# Reshaping a minibinder for a STAS-like domain

Target, a STAS-like domain-containing protein from Pseudomonadota: MNVGSISVTKQFSEYPAGRYRQDGKFSGEVFRDDLLAPSLKRHDVVEIDLDGAMGYGSSFLEEAFGGLVRKHHMDPKSLRKQLRFKSNDEPSLVDEIWVYIDDARA

Starting binder, 65 residues: MAEELAKLTEEQKEFLRKIGEAHEAGRRYKPSKEERARGKQLYREILEKLDDVGIEQLIEAVLAE

This is the structural model for those sequences.
Amino acid sequence: MNVGSISVTKQFSEYPAGRYRQDGKFSGEVFRDDLLAPSLKRHDVVEIDLDGAMGYGSSFLEEAFGGLVRKHHMDPKSLRKQLRFKSNDEPSLVDEIWVYIDDARA
Amino acid sequence: MAEELAKLTEEQKEFLRKIGEAHEAGRRYKPSKEERARGKQLYREILEKLDDVGIEQLIEAVLAE
Repeated sequence: MNVGSISVTKQFSEYPAGRYRQDGKFSGEVFRDDLLAPSLKRHDVVEIDLDGAMGYGSSFLEEAFGGLVRKHHMDPKSLRKQLRFKSNDEPSLVDEIWVYIDDARA
Repeated sequence: MAEELAKLTEEQKEFLRKIGEAHEAGRRYKPSKEERARGKQLYREILEKLDDVGIEQLIEAVLAE
């Protein structure tokens, strides 16, 4: 079993914000396309550490994670097997992320 | 960008300015424990007001004032 890991603060930004690439280089689309989706395609499991960032907005999270379904056509059931989250700072982010992933199929 | 900045309090703008000034100096913004806790609160408020705006654009605009 092949495990990838992504630390948002170490590999992306302490200040994630915005939805699309034109909003900025630390937006949800950038995170999804440059880090998240490539890791999901190379690994059986991807562990995502959300701790340490100043915070996450709804547009960022929906584009990064809901966009896996909408833009990369990934299956929510497969993603539940593949994604692991660490979010001790804000445990509710994980529930919010899964809402976005599930709603993107709808 | 003027409409977006008009939604922010002076404290929210100062928070962004500190980050931007550190980054322009080639340094990490290094708040104390108390400043970090307040900063998280301010960042959440900023994102609630301006959910679809990238942080770089906001910082640049604050620094240009």

The site consists mostly of target loops: Glu14 to Tyr20, the stretch around Asp23 and Phe26, Gly52 to Gly57, and the acidic Asp89 and Glu90. All structures and binding effects here come from computer prediction, not experiment. Each step alters the incumbent, the best design so far. Residues belong to the binder unless marked as the target's.

## Step 1

Q: Is Asp52Leu with Gly54Arg predicted to bind better or worse than the starting design?

A: Worse. Both new loop side chains lean against target Asp23, but the backbone hydrogen bond from Gly54 to that residue disappears and the binder shifts. The loop may need glycine's flexibility, though either change could be responsible.

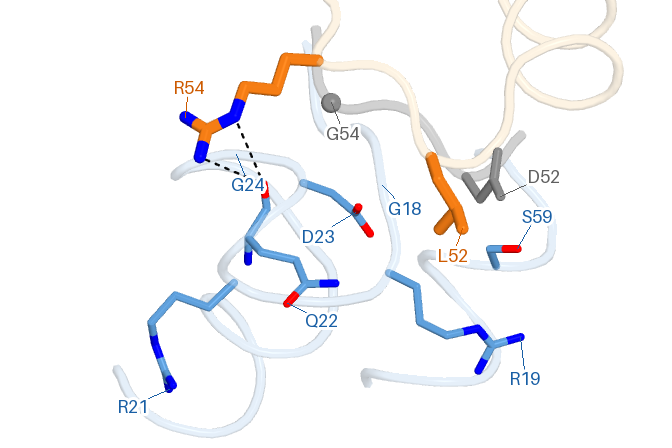
Asp52Leu and Gly54Arg near target Asp23 and Ser59, with old side chains gray, new ones orange and target residues blue. These views use one predicted model apiece and draw its polar contacts as dashes; the description keeps to bonds found in a majority of the models.

## Step 2

Q: Do Gly39Ile, Gly54His and Ile55Tyr disrupt the predicted association?

A: Yes, it weakens. Ile39 only grazes target Met54. His54 hydrogen-bonds to the target's Gln22 backbone, while the backbone bond to target Asp23 passes from position 54 to Tyr55. Glu56 loses target Phe26, suggesting that the added bulk displaces the start of helix 4.

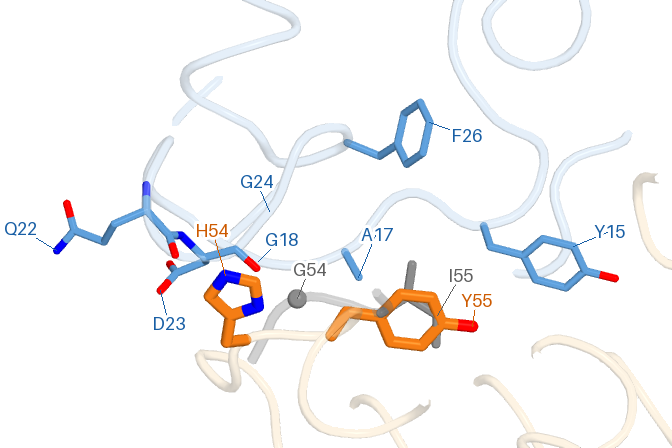
Ile55Tyr and Gly54His near target Tyr15, Ala17, Gln22 and Asp23.

## Step 3

Q: Are Phe15Met, His23Ile and Asp51Met positive, negative or null for predicted affinity?

A: Strongly negative. Ile23 gains contact with target Tyr15, but Met15 scarcely reaches target Met54, which the phenyl ring covered. Met51 also forfeits the aspartate's hydrogen bonds to target Ser58 and Ser59. Their separate costs are unknown.

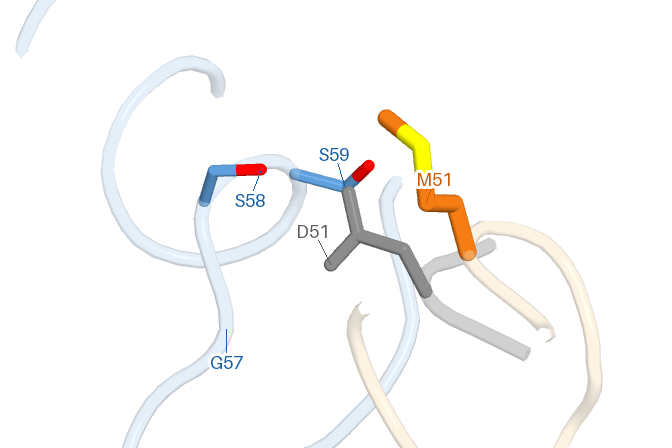
Asp51Met beside target Gly57, Ser58 and Ser59.

## Step 4

Q: What is the predicted binding outcome of Gln57Leu?

A: A large improvement, making this the incumbent. In helix 4, Leu57 gives up glutamine's hydrogen bonds to the backbone of target Gln22 and Asp23, while Ile55 gains target Ala17. The helix may seat better, but the contacts do not readily explain so large a gain.

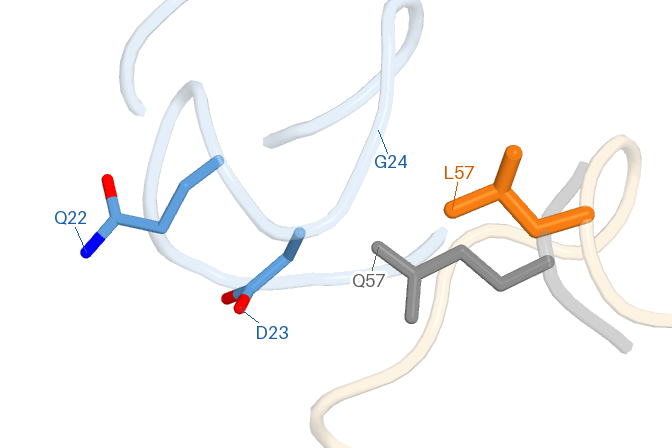
Gln57Leu beside target Gln22, Asp23 and Gly24.

## Step 5

Q: Is Ile55Trp expected to outperform the incumbent at binding?

A: No, it falls far short. Isoleucine nestles against target Tyr15 and Ala17, whereas tryptophan keeps Tyr15 and trades Ala17 for Phe26. The large indole probably fits this spot poorly.

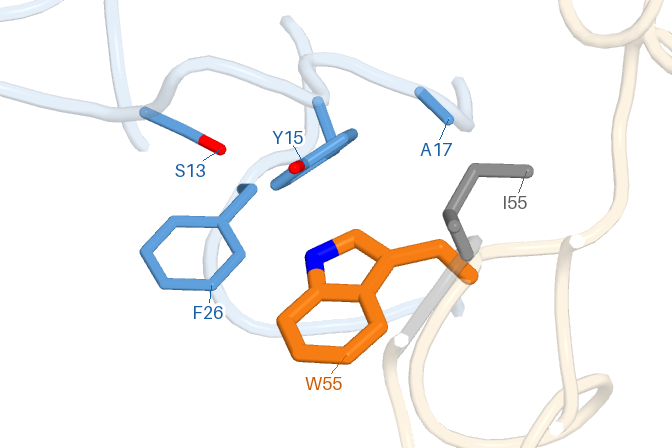
Ile55Trp among target Tyr15, Ala17 and Phe26.

## Step 6

Q: Would Arg36Val with Ile55Phe bind better or worse in the model?

A: Much worse. Position 36 in helix 3 loses its marginal touch on target Met54, and Phe55 holds target Tyr15 but not Ala17. Valine may contribute, but every aromatic tried at 55 has now accompanied a decline.

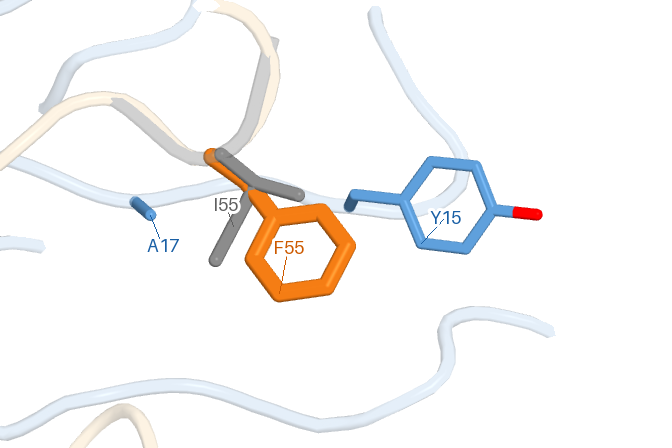
Ile55Phe beside target Tyr15 and Ala17.

## Step 7

Q: Do Lys40Asp, Leu47Phe and Gly54Asn disrupt the modelled association?

A: Yes, severely, and the binder can no longer be placed reliably. Lys40 lies against target Met54 and forms a salt bridge with target Asp89, so aspartate there plausibly brings repulsion. Enlarging Leu47 and replacing Gly54 could also hurt.

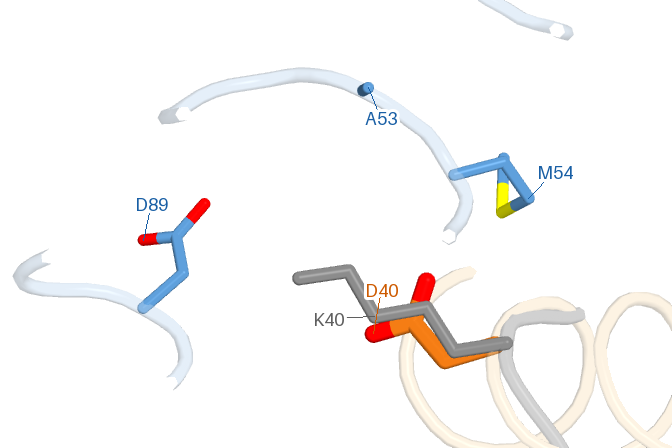
Lys40Asp, laid onto the earlier design's pose, near target Met54 and Asp89.

## Step 8

Q: How do Gly39Leu, Asp52Asn and Val53Tyr rate for predicted affinity?

A: Strongly negative. Asn52 removes a negative charge near target Asp23 and hydrogen-bonds to target Ser59, both seemingly helpful. However, Leu39 and Tyr53 add bulk with little contact, and Glu56 loses target Phe26. No single cause stands out.

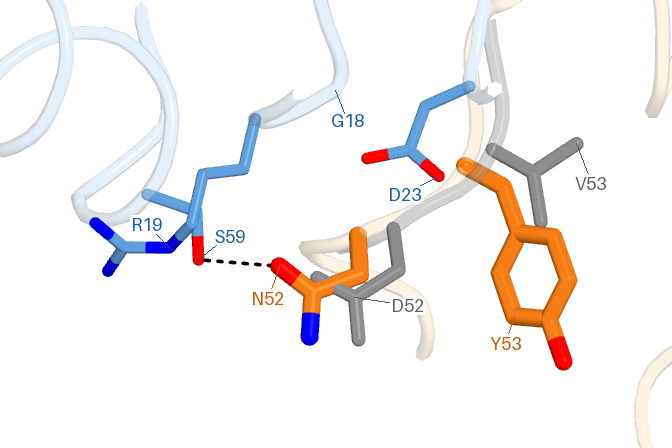
Asp52Asn and Val53Tyr near target Gly18, Asp23 and Ser59.

## Step 9

Q: What binding outcome is computed for Arg28Leu?

A: A large reduction. From its loop, Arg28 forms a salt bridge with target Glu14, while leucine makes no lasting contact. Glu56 also slips off target Phe26. The charge pair appears to be an important anchor.

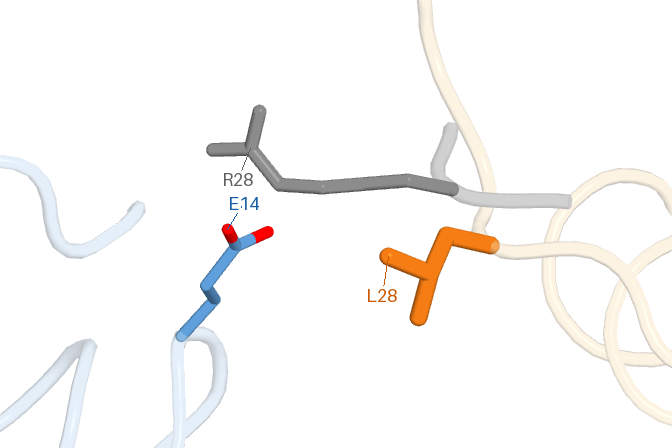
Arg28Leu beside target Glu14.

## Step 10

Q: Does Glu56Met outperform the incumbent in predicted binding?

A: No, it does far worse. Methionine touches target Tyr15 and Phe26 but cannot reproduce glutamate's hydrogen bond to the target's Lys25 backbone, and Asp51 loosens its hold on target Ser59. Nonpolar contact seems a poor substitute for the carboxylate.

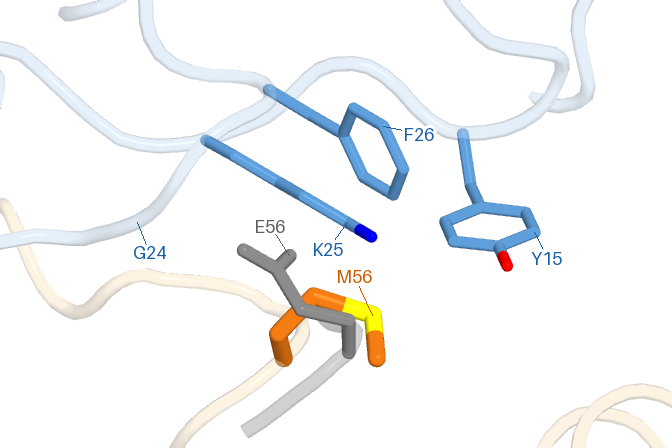
Glu56Met among target Tyr15, Lys25 and Phe26.

## Step 11

Q: Is Pro31Trp with Asp52Met predicted to bind better or worse?

A: Better, and both changes carry forward. Where proline makes no lasting contact, Trp31 hydrogen-bonds to target Tyr15 and rests on target Met54. Met52 removes the like charge near target Asp23 and lies along target Arg19 and Tyr20. Either loop change, or both, could supply the gain.

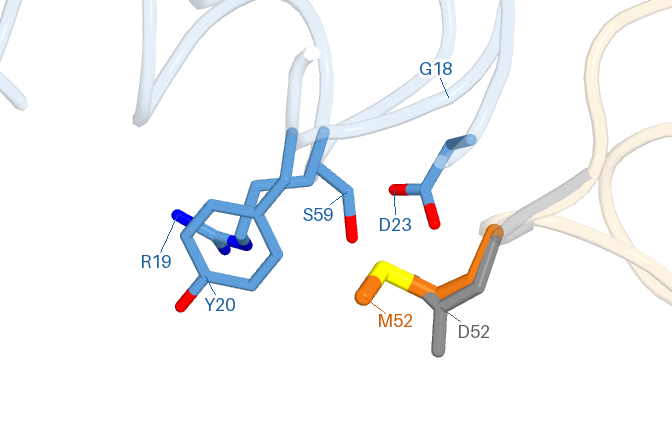
Asp52Met near target Arg19, Tyr20 and Asp23.

## Step 12

Q: Do Tyr43Phe, Asp51Pro and Leu57His disrupt the predicted association?

A: No, they promote it, and all three join the incumbent. In helix 3, Phe43 keeps the ring against target Tyr15, Met54 and Gly55 but drops two backbone hydrogen bonds. Pro51 sheds the bonds to target Ser58 and Ser59, perhaps stiffening its loop in return. His57 adds a bond to the target's Asp23 backbone.

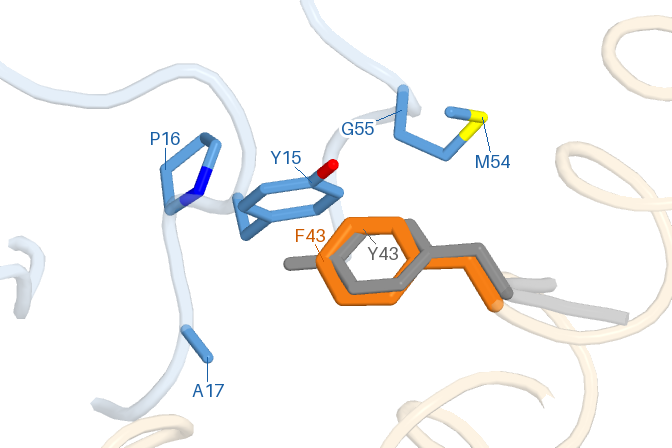
Tyr43Phe among target Tyr15, Pro16, Met54 and Gly55.

## Step 13

Q: Is Phe43Tyr positive, negative or null for predicted affinity?

A: Null, most likely, so Phe43 stays. The restored hydroxyl bonds to the backbone of target Tyr15 and Pro16, while Phe15 loses contact with target Tyr15. With the hydroxyl making little net difference, the previous gain probably comes from Pro51, His57 or both.

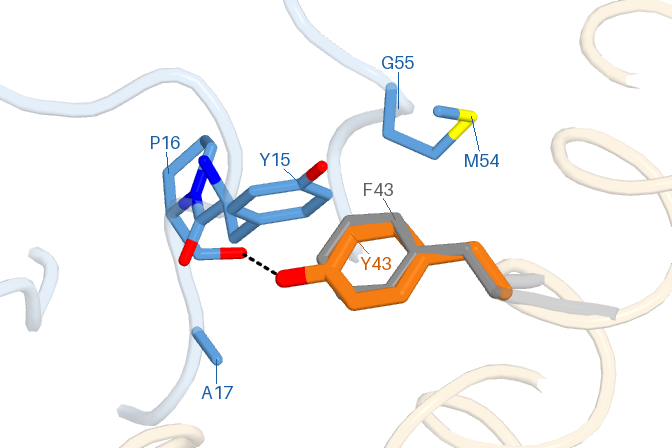
Phe43Tyr beside target Tyr15, Pro16 and Met54.

## Step 14

Q: What is the expected binding outcome of Lys40Val?

A: No meaningful shift, and Lys40 stays. In this incumbent the lysine no longer pairs with target Asp89, and valine preserves its contact with target Met54. Positive charge therefore seems optional here.

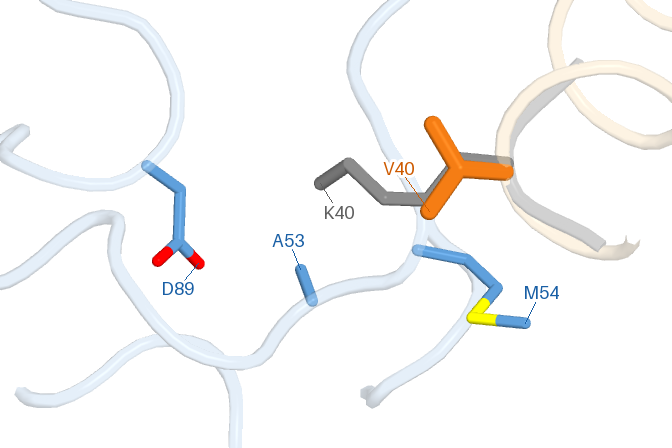
Lys40Val near target Ala53, Met54 and Asp89.

## Step 15

Q: Is Phe43Tyr with Glu56Gln predicted to outperform the incumbent?

A: No, it underperforms by a wide margin. Tyr43 behaves as it does alone, where it is neutral, which implicates Gln56. The amide loses contact with target Gly24 and the bond to the target's Lys25 backbone. Despite its similar shape, it apparently cannot replace a charged hydrogen-bond acceptor.

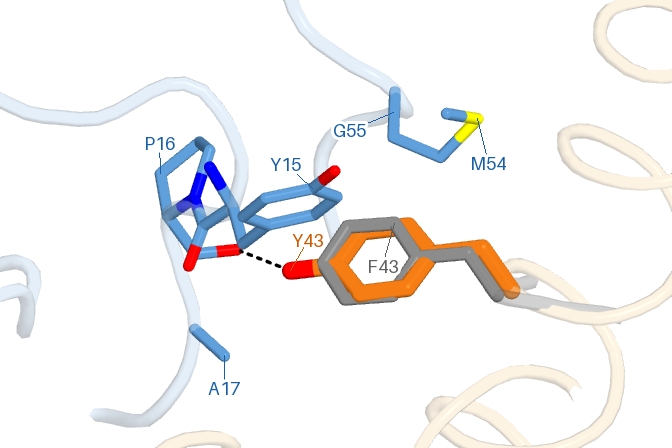
Phe43Tyr near target Tyr15, Pro16 and Gly55.

## Step 16

Q: Would Phe43Ile, Pro51Tyr and Glu56Ile make modelled binding better or worse?

A: Far worse, with no dependable arrangement of the complex. The variant removes the ring against target Tyr15 and Met54, the loop proline, and the carboxylate at target Lys25. Earlier steps make Glu56 a suspect, but blame cannot be apportioned.

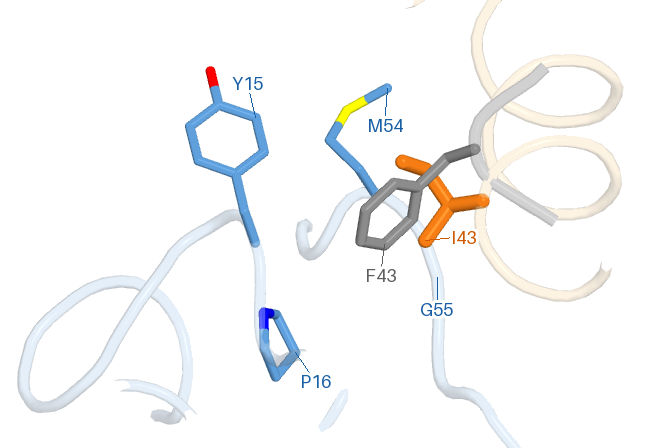
Phe43Ile among target Tyr15, Met54 and Gly55.

## Step 17

Q: Do Arg36Asp, Phe43Asp and Arg44Glu disrupt the computed association?

A: Yes, drastically, leaving the binder's position uncertain. In the incumbent, Arg36 pairs with target Glu14 and bonds to the target's Gly52 backbone, Phe43 covers nonpolar surface, and Arg44 lies near target Glu90. Three new acids on helix 3 probably combine repulsion with lost packing.

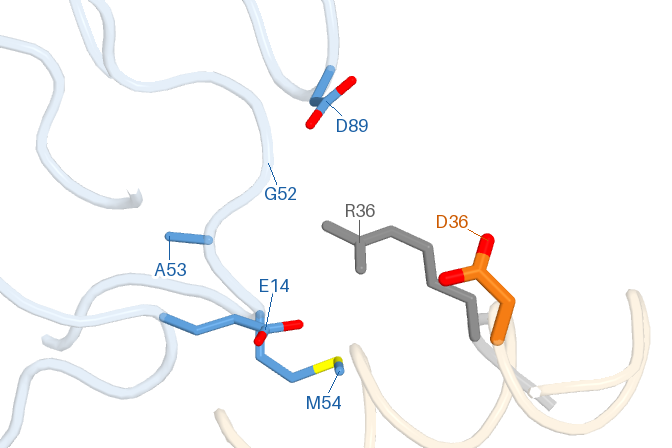
Arg36Asp, laid onto the earlier design's pose, near target Glu14, Gly52 and Asp89.

## Step 18

Q: How do Ile19Ala, Lys40Arg and Leu47Phe rate for predicted affinity?

A: Negative. Position 19 moves from target Tyr15 to Met54, Arg40 bonds to the target's Asp89 backbone, and Phe47 keeps target Ala17 but loses Tyr56. Phe15 and Trp31 also lose their links to target Tyr15, so a looser grip on that ring may outweigh the new contacts.

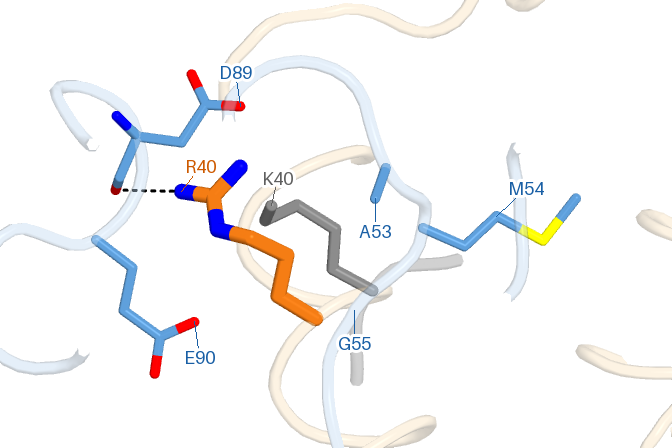
Lys40Arg near target Met54, Asp89 and Glu90.

## Step 19

Q: What binding outcome is predicted for Lys40Arg with Ile55Val?

A: No meaningful shift, so the incumbent stands. Arg40 keeps target Met54, adds bonds to the backbone of target Ala53 and Met54, and pairs with target Glu90. Val55 touches target Tyr15 and Ala17. Both seem tolerated, though opposing effects could cancel.

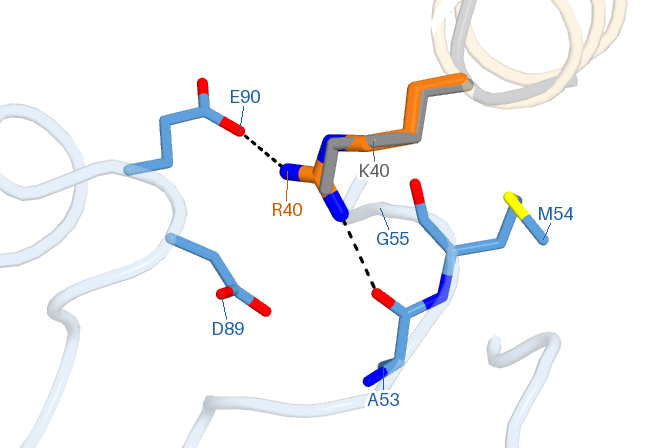
Lys40Arg beside target Ala53, Met54 and Glu90.

## The best design

The step 12 design is best overall, with a confidently modelled interface and predicted binding far better than the start. It carries Pro31Trp, Tyr43Phe, Asp51Pro, Asp52Met and Gln57His, the last by way of leucine.

Final binder: MAEELAKLTEEQKEFLRKIGEAHEAGRRYKWSKEERARGKQLFREILEKLPMVGIEHLIEAVLAE

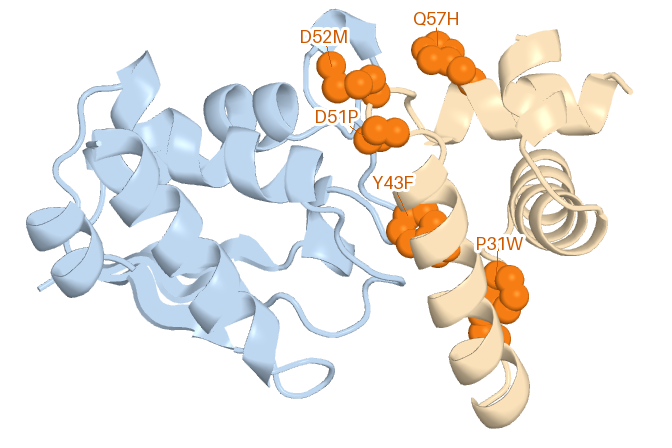
The final complex, with the target pale blue, the binder pale orange and side chains that differ from the start as orange spheres.

## What this target wants

The predictions favor a nonpolar cluster around target Tyr15 and Met54, built from Phe15, Ile19, Trp31 and either phenylalanine or tyrosine at 43. Position 55 suits a modest branched side chain, and Leu47 covers target Ala17 and Tyr56. Position 40 accepts lysine, valine or apparently arginine.

The best-supported polar anchors are Arg28, facing target Glu14, and Glu56, at the target's Lys25 backbone. Arg36 adds a second bridge to target Glu14. In and beside the loop before helix 4, the favored combination is Pro51, Met52, Gly54 and His57, although none is tested alone.

The predictions disfavor removing either anchor or placing an aromatic at 55. From combined changes only, they also argue against replacing Gly54 and adding acids to the contact face of helix 3. Extra hydrogen bonds alone do not guarantee better predicted binding.